# A nanobody against a grass HMA domain

An arginine, long and positively charged, sits on a helix of the target, an HMA domain-containing protein from the grass family (Poaceae). That helix and a nearby strand form the site approached by a 125-residue nanobody. All structures and binding outcomes here come from computed models, not measurements.

Target sequence: MSDKFYRMTVRMSIDCNGCYKRIRRVLLQMQEDLDSHLIDRKQQRVSVCGAFVPQDVAIKLRNKANRRVEILEIKEIDAGDGHRP

Starting nanobody: QVQLVESGGGSVQAGGSLRLSCAASGTTSSIKTFGWFRQAPGKEREGVAALLREYEITYYADSVKGRFTVSLDNAKNTVYLQMNSLKPEDTALYYCAAARSDDLIGLKPEDFDYWGQGTQVTVSA

Numbering runs sequentially along each chain, not by an antibody scheme. Initially, the nanobody's CDR2 loop lies across the target's helix, including that arginine, Arg62, and reaches the strand at Ile71. Framework residues meet the same strand, while CDR3 sits by the target's Gln55. Each trial makes replacements in the nanobody and is compared with the incumbent, the best design so far.

1. What does I57M/D103Q do? In CDR2, Ile57 nestles among the target's Ala58, Ile59, Arg62, Val69 and Ile71, while Asp103 in CDR3 grazes its Gln55. Predicted affinity decreases sharply, and no reliable pose emerges. Flexible methionine may fill the space between helix and strand less well, but either replacement could be responsible.

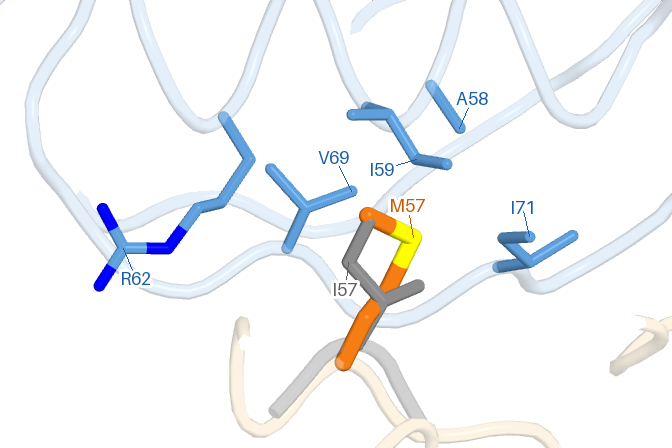
I57M (old side chain gray, new orange) is shown with target residues Ala58, Ile59, Arg62, Val69 and Ile71 (blue). These views use one predicted model apiece and draw its polar contacts as dashes; the text counts only contacts that most of the models share.

2. How does Y55R fare? Tyr55 in CDR2 rests against the target's Ile59, Arg62 and Asn63, with a backbone hydrogen bond to Arg62. The result is a large decrease in predicted affinity, with no dependable model of the complex. Arginine probably loses the ring's flat packing surface, and it brings positive charge near the target's own arginine.

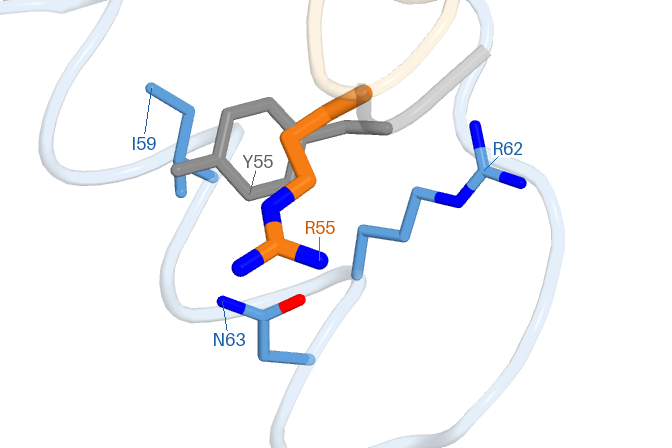
Y55R is shown with the target's Ile59, Arg62 and Asn63.

3. What about I57L, which swaps the isoleucine between the target's helix and strand for its isomer? Predicted affinity decreases, and the pose becomes uncertain. Leucine is similarly hydrophobic but branches farther from the backbone, so shape seems to matter here.

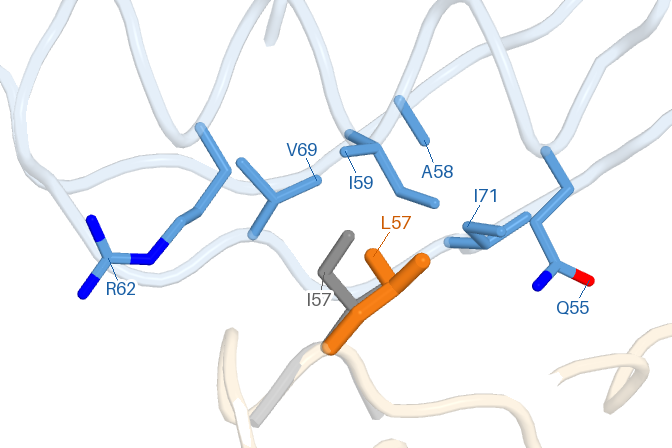
I57L appears among the target's Ala58, Ile59, Arg62, Val69 and Ile71.

4. What follows from L104G, at a CDR3 leucine that only brushes the target's Gln55? Predicted affinity increases, and the variant becomes the incumbent. Gly104 has no lasting contact with the target, and the nanobody's Ile105 stops packing on the target's Pro54. Contacts do not explain the gain, though glycine may let the loop settle more comfortably.

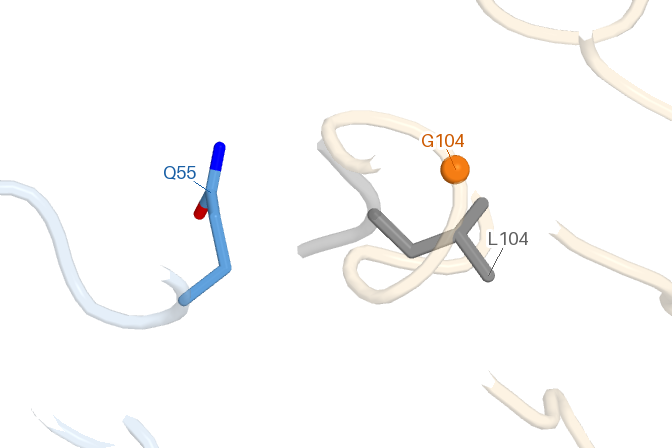
L104G is drawn beside the target's Gln55.

5. With Gly104 carried forward, what does D102S change? Asp102 in CDR3 packs against the target's Gln55. Here predicted affinity decreases. Serine still packs against that glutamine, so the contacts leave the loss unexplained.

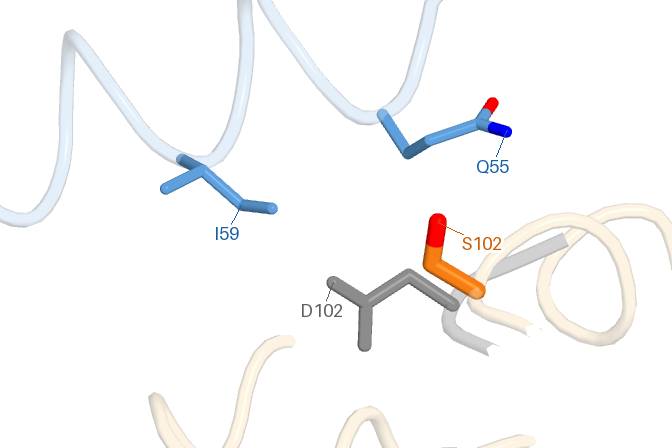
D102S is shown with the target's Gln55 and Ile59.

6. How does the interface take I105Y, where the CDR3 isoleucine leans on the target's Gln55? A steep decrease in predicted affinity follows, with no trustworthy pose. The rigid ring may fit poorly in a space suited to a compact hydrophobic side chain.

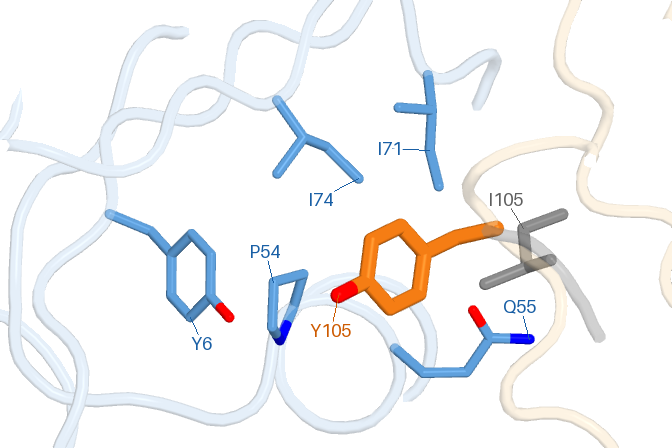
I105Y appears with the target's Tyr6, Pro54, Gln55, Ile71 and Ile74.

7. What happens with L52G/Y55W? Both original CDR2 residues pack on the target's Ile59, and Tyr55 also meets its Arg62 and Asn63. Predicted affinity decreases greatly, and the nanobody cannot be placed reliably. Glycine removes hydrophobic cover while tryptophan changes the ring's size and shape; either could disturb packing on the helix.

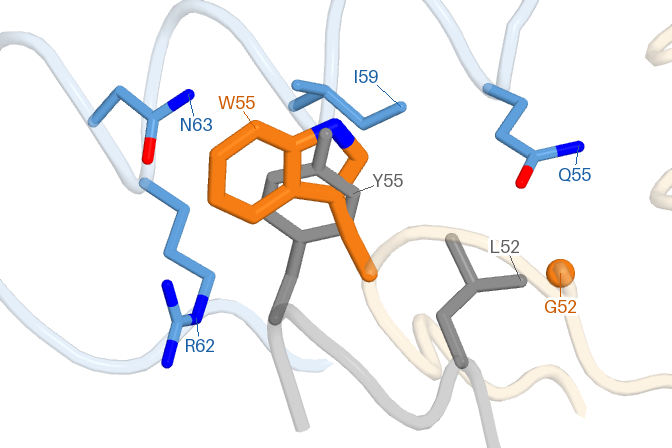
L52G/Y55W is shown against the target's Gln55, Ile59, Arg62 and Asn63.

8. Where does T58I/D103V lead? In the incumbent, Thr58 of CDR2 forms a backbone-to-backbone hydrogen bond with the target's Ile71, and Asp103 hydrogen-bonds to its Gln55. The pair decreases predicted affinity. Ile58 keeps the backbone bond, but Val103 hardly reaches the glutamine. The nanobody's Tyr59 gains contact with the target's Ile74, while its Ile57 loses the target's Val69. The missing hydrogen bond or the altered packing could account for the loss.

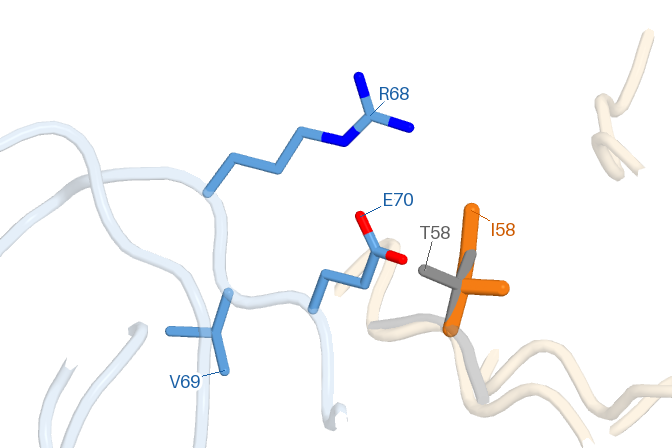
T58I lies alongside the target's Arg68, Val69 and Glu70.

9. What comes of D102E/I105T, changing two CDR3 residues that pack on the target's Gln55? Predicted affinity decreases heavily, with no credible pose. Glutamate extends the acidic side chain and threonine shrinks the hydrophobic one, but this trial cannot separate their effects.

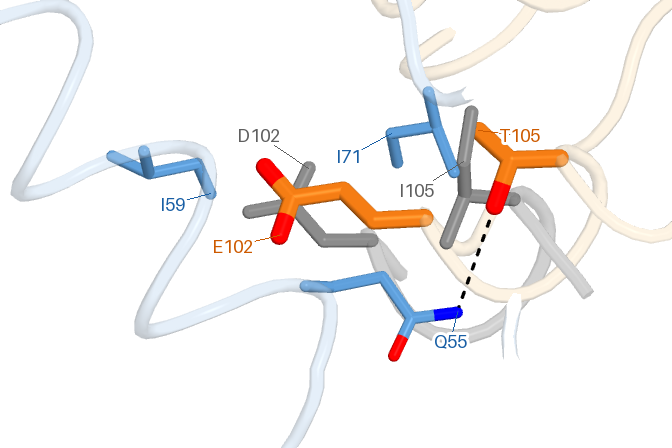
D102E/I105T is drawn with the target's Gln55, Ile59 and Ile71.

10. How does Y55Q/I57L turn out? Both original residues press on the target's Ile59 and Arg62, with Ile57 also reaching the strand. There is a large decrease in predicted affinity, and the pose is unresolved. Losing the aromatic ring may add to the shape mismatch suggested by I57L alone.

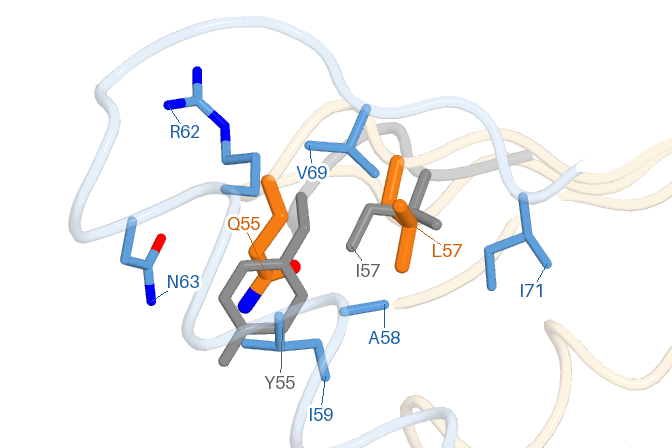
Y55Q/I57L is shown with the target's Ile59, Arg62, Asn63, Val69 and Ile71.

11. And I57L/D102R, which alters the isoleucine between the target's helix and strand and reverses a charge beside its Gln55? Predicted affinity decreases sharply, and no convincing pose is found. Leucine was already unfavorable in the starting design, so the bulky arginine's share is unknown.

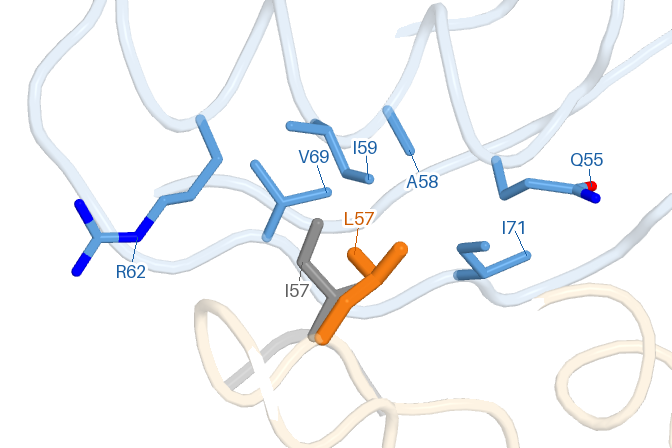
I57L is seen with the target's Gln55, Ala58, Ile59, Arg62, Val69 and Ile71.

12. What does I105T do alone, at the isoleucine resting on the target's Gln55? It brings a large decrease in predicted affinity and leaves the pose in doubt. This replacement is thus enough to explain the loss in trial 9. Threonine keeps the branch near the backbone but is smaller and polar, suggesting that branching alone does not suffice.

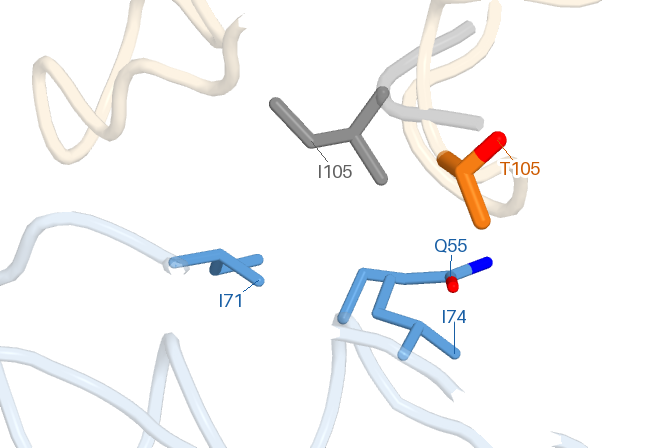
I105T, laid onto the earlier design's pose, is shown with the target's Gln55, Ile71 and Ile74.

13. What is the effect of Y59L/D102N? Tyr59 in CDR2 packs on the target's Ile71, and Asp102 on its Gln55. Predicted affinity increases greatly, making this the incumbent. Leu59 still packs on Ile71, while Asn102 lightly touches the target's Gln55 and Ile59. Leucine may fit the strand more neatly, or a neutral residue of aspartate's shape may suit CDR3, but neither replacement can be credited alone.

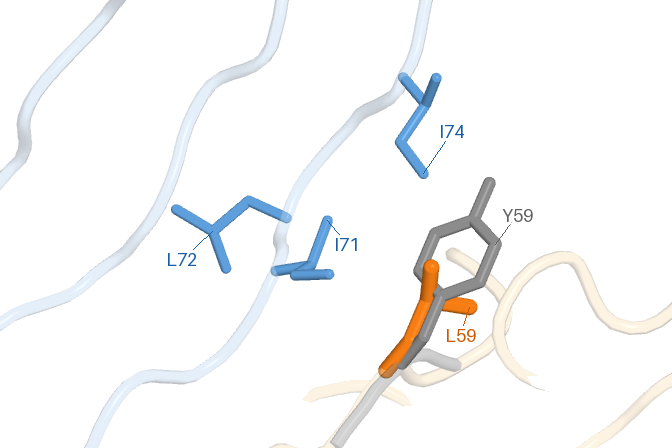
Y59L is drawn with the target's Ile71, Leu72 and Ile74.

14. With Gly104, Leu59 and Asn102 in place, how does I105W fare? Ile105 still packs on the target's Gln55. Predicted affinity decreases steeply, without a reliable pose. Since larger rings and the smaller threonine all fare poorly, the position seems to need isoleucine's combination of size and hydrophobicity.

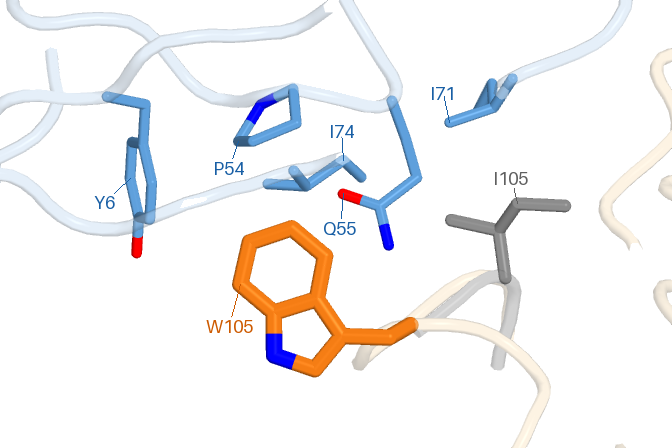
I105W appears with the target's Tyr6, Pro54, Gln55, Ile71 and Ile74.

15. What results from Y55R/L59V? Tyr55 covers the target's Ile59, Arg62 and Asn63, and Leu59 touches its Ile71. The decrease in predicted affinity is large, and the binding mode is unclear. Y55R was damaging alone and may explain this, so the cost of the shorter valine, if any, is unknown.

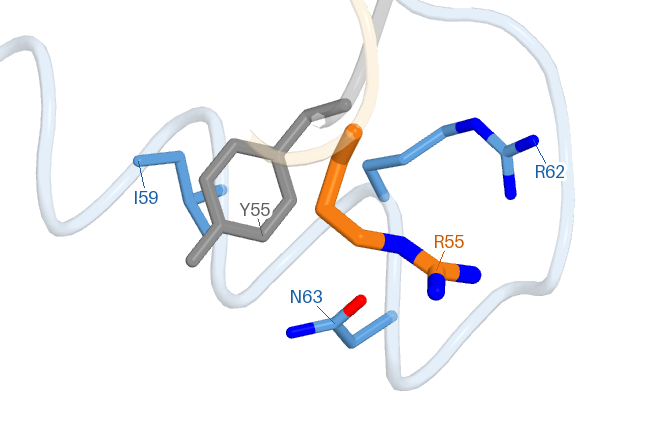
Y55R is set against the target's Ile59, Arg62 and Asn63.

16. What does L52F/L59I bring? These leucines pack on the target's Ile59 and Ile71, respectively. Predicted affinity decreases greatly, and no dependable pose remains. Both replacements are hydrophobic, so added bulk at the first position or shifted branching at the second is a plausible cause.

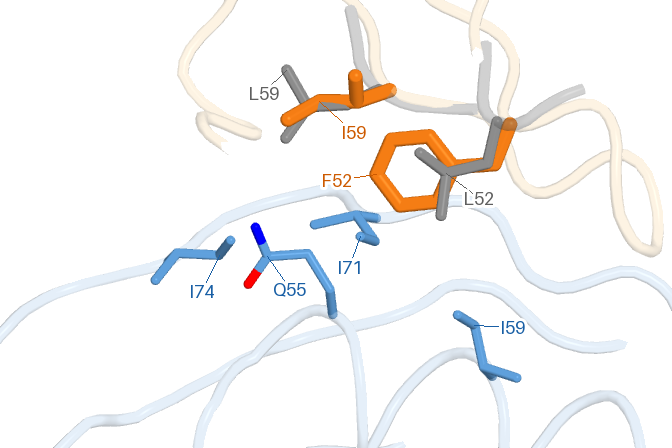
L52F/L59I is shown with the target's Gln55, Ile59, Ile71 and Ile74.

The best design overall comes from trial 13 and carries Y59L/D102N/L104G. Its predicted affinity is far above that of the start, though its modelled interface is only moderately confident.

Final nanobody: QVQLVESGGGSVQAGGSLRLSCAASGTTSSIKTFGWFRQAPGKEREGVAALLREYEITLYADSVKGRFTVSLDNAKNTVYLQMNSLKPEDTALYYCAAARSNDGIGLKPEDFDYWGQGTQVTVSA

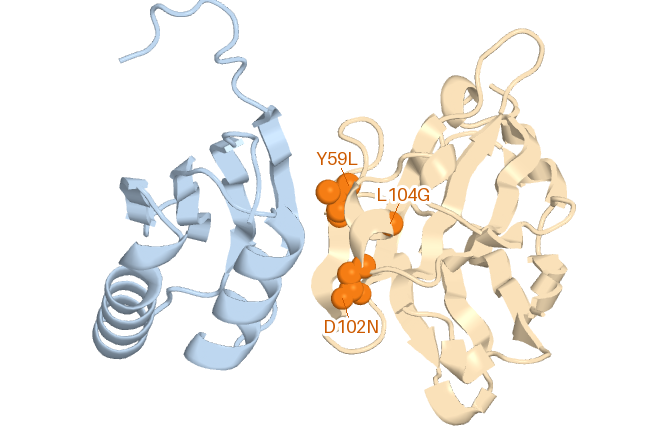
The whole final complex shows the target in pale blue and the nanobody in pale orange, with side chains that differ from the start as orange spheres.

For this target, the predictions favor a closely fitted CDR2. The nanobody's Leu52 and aromatic Tyr55 cover the target's Ile59, Tyr55 also meets its Arg62 and Asn63, and branched Ile57 spans helix and strand. Along the strand, Thr58 pairs its backbone with the target's Val69 and Ile71, and hydrophobic Leu59 packs on Ile71. Framework residues Tyr60 and Lys65 meet the target's Glu70 and Leu72, respectively, though neither is varied here.

Around the target's Gln55, the predictions favor compact, hydrophobic Ile105 and glycine at nanobody position 104, with Asp103 supplying a hydrogen bond. Asn102 and Leu59 are supported only as a pair. The predictions argue against arginine at nanobody position 55, leucine at 57, serine at 102, and large rings or threonine at 105. Even a chemically similar replacement can lower predicted affinity when its shape differs.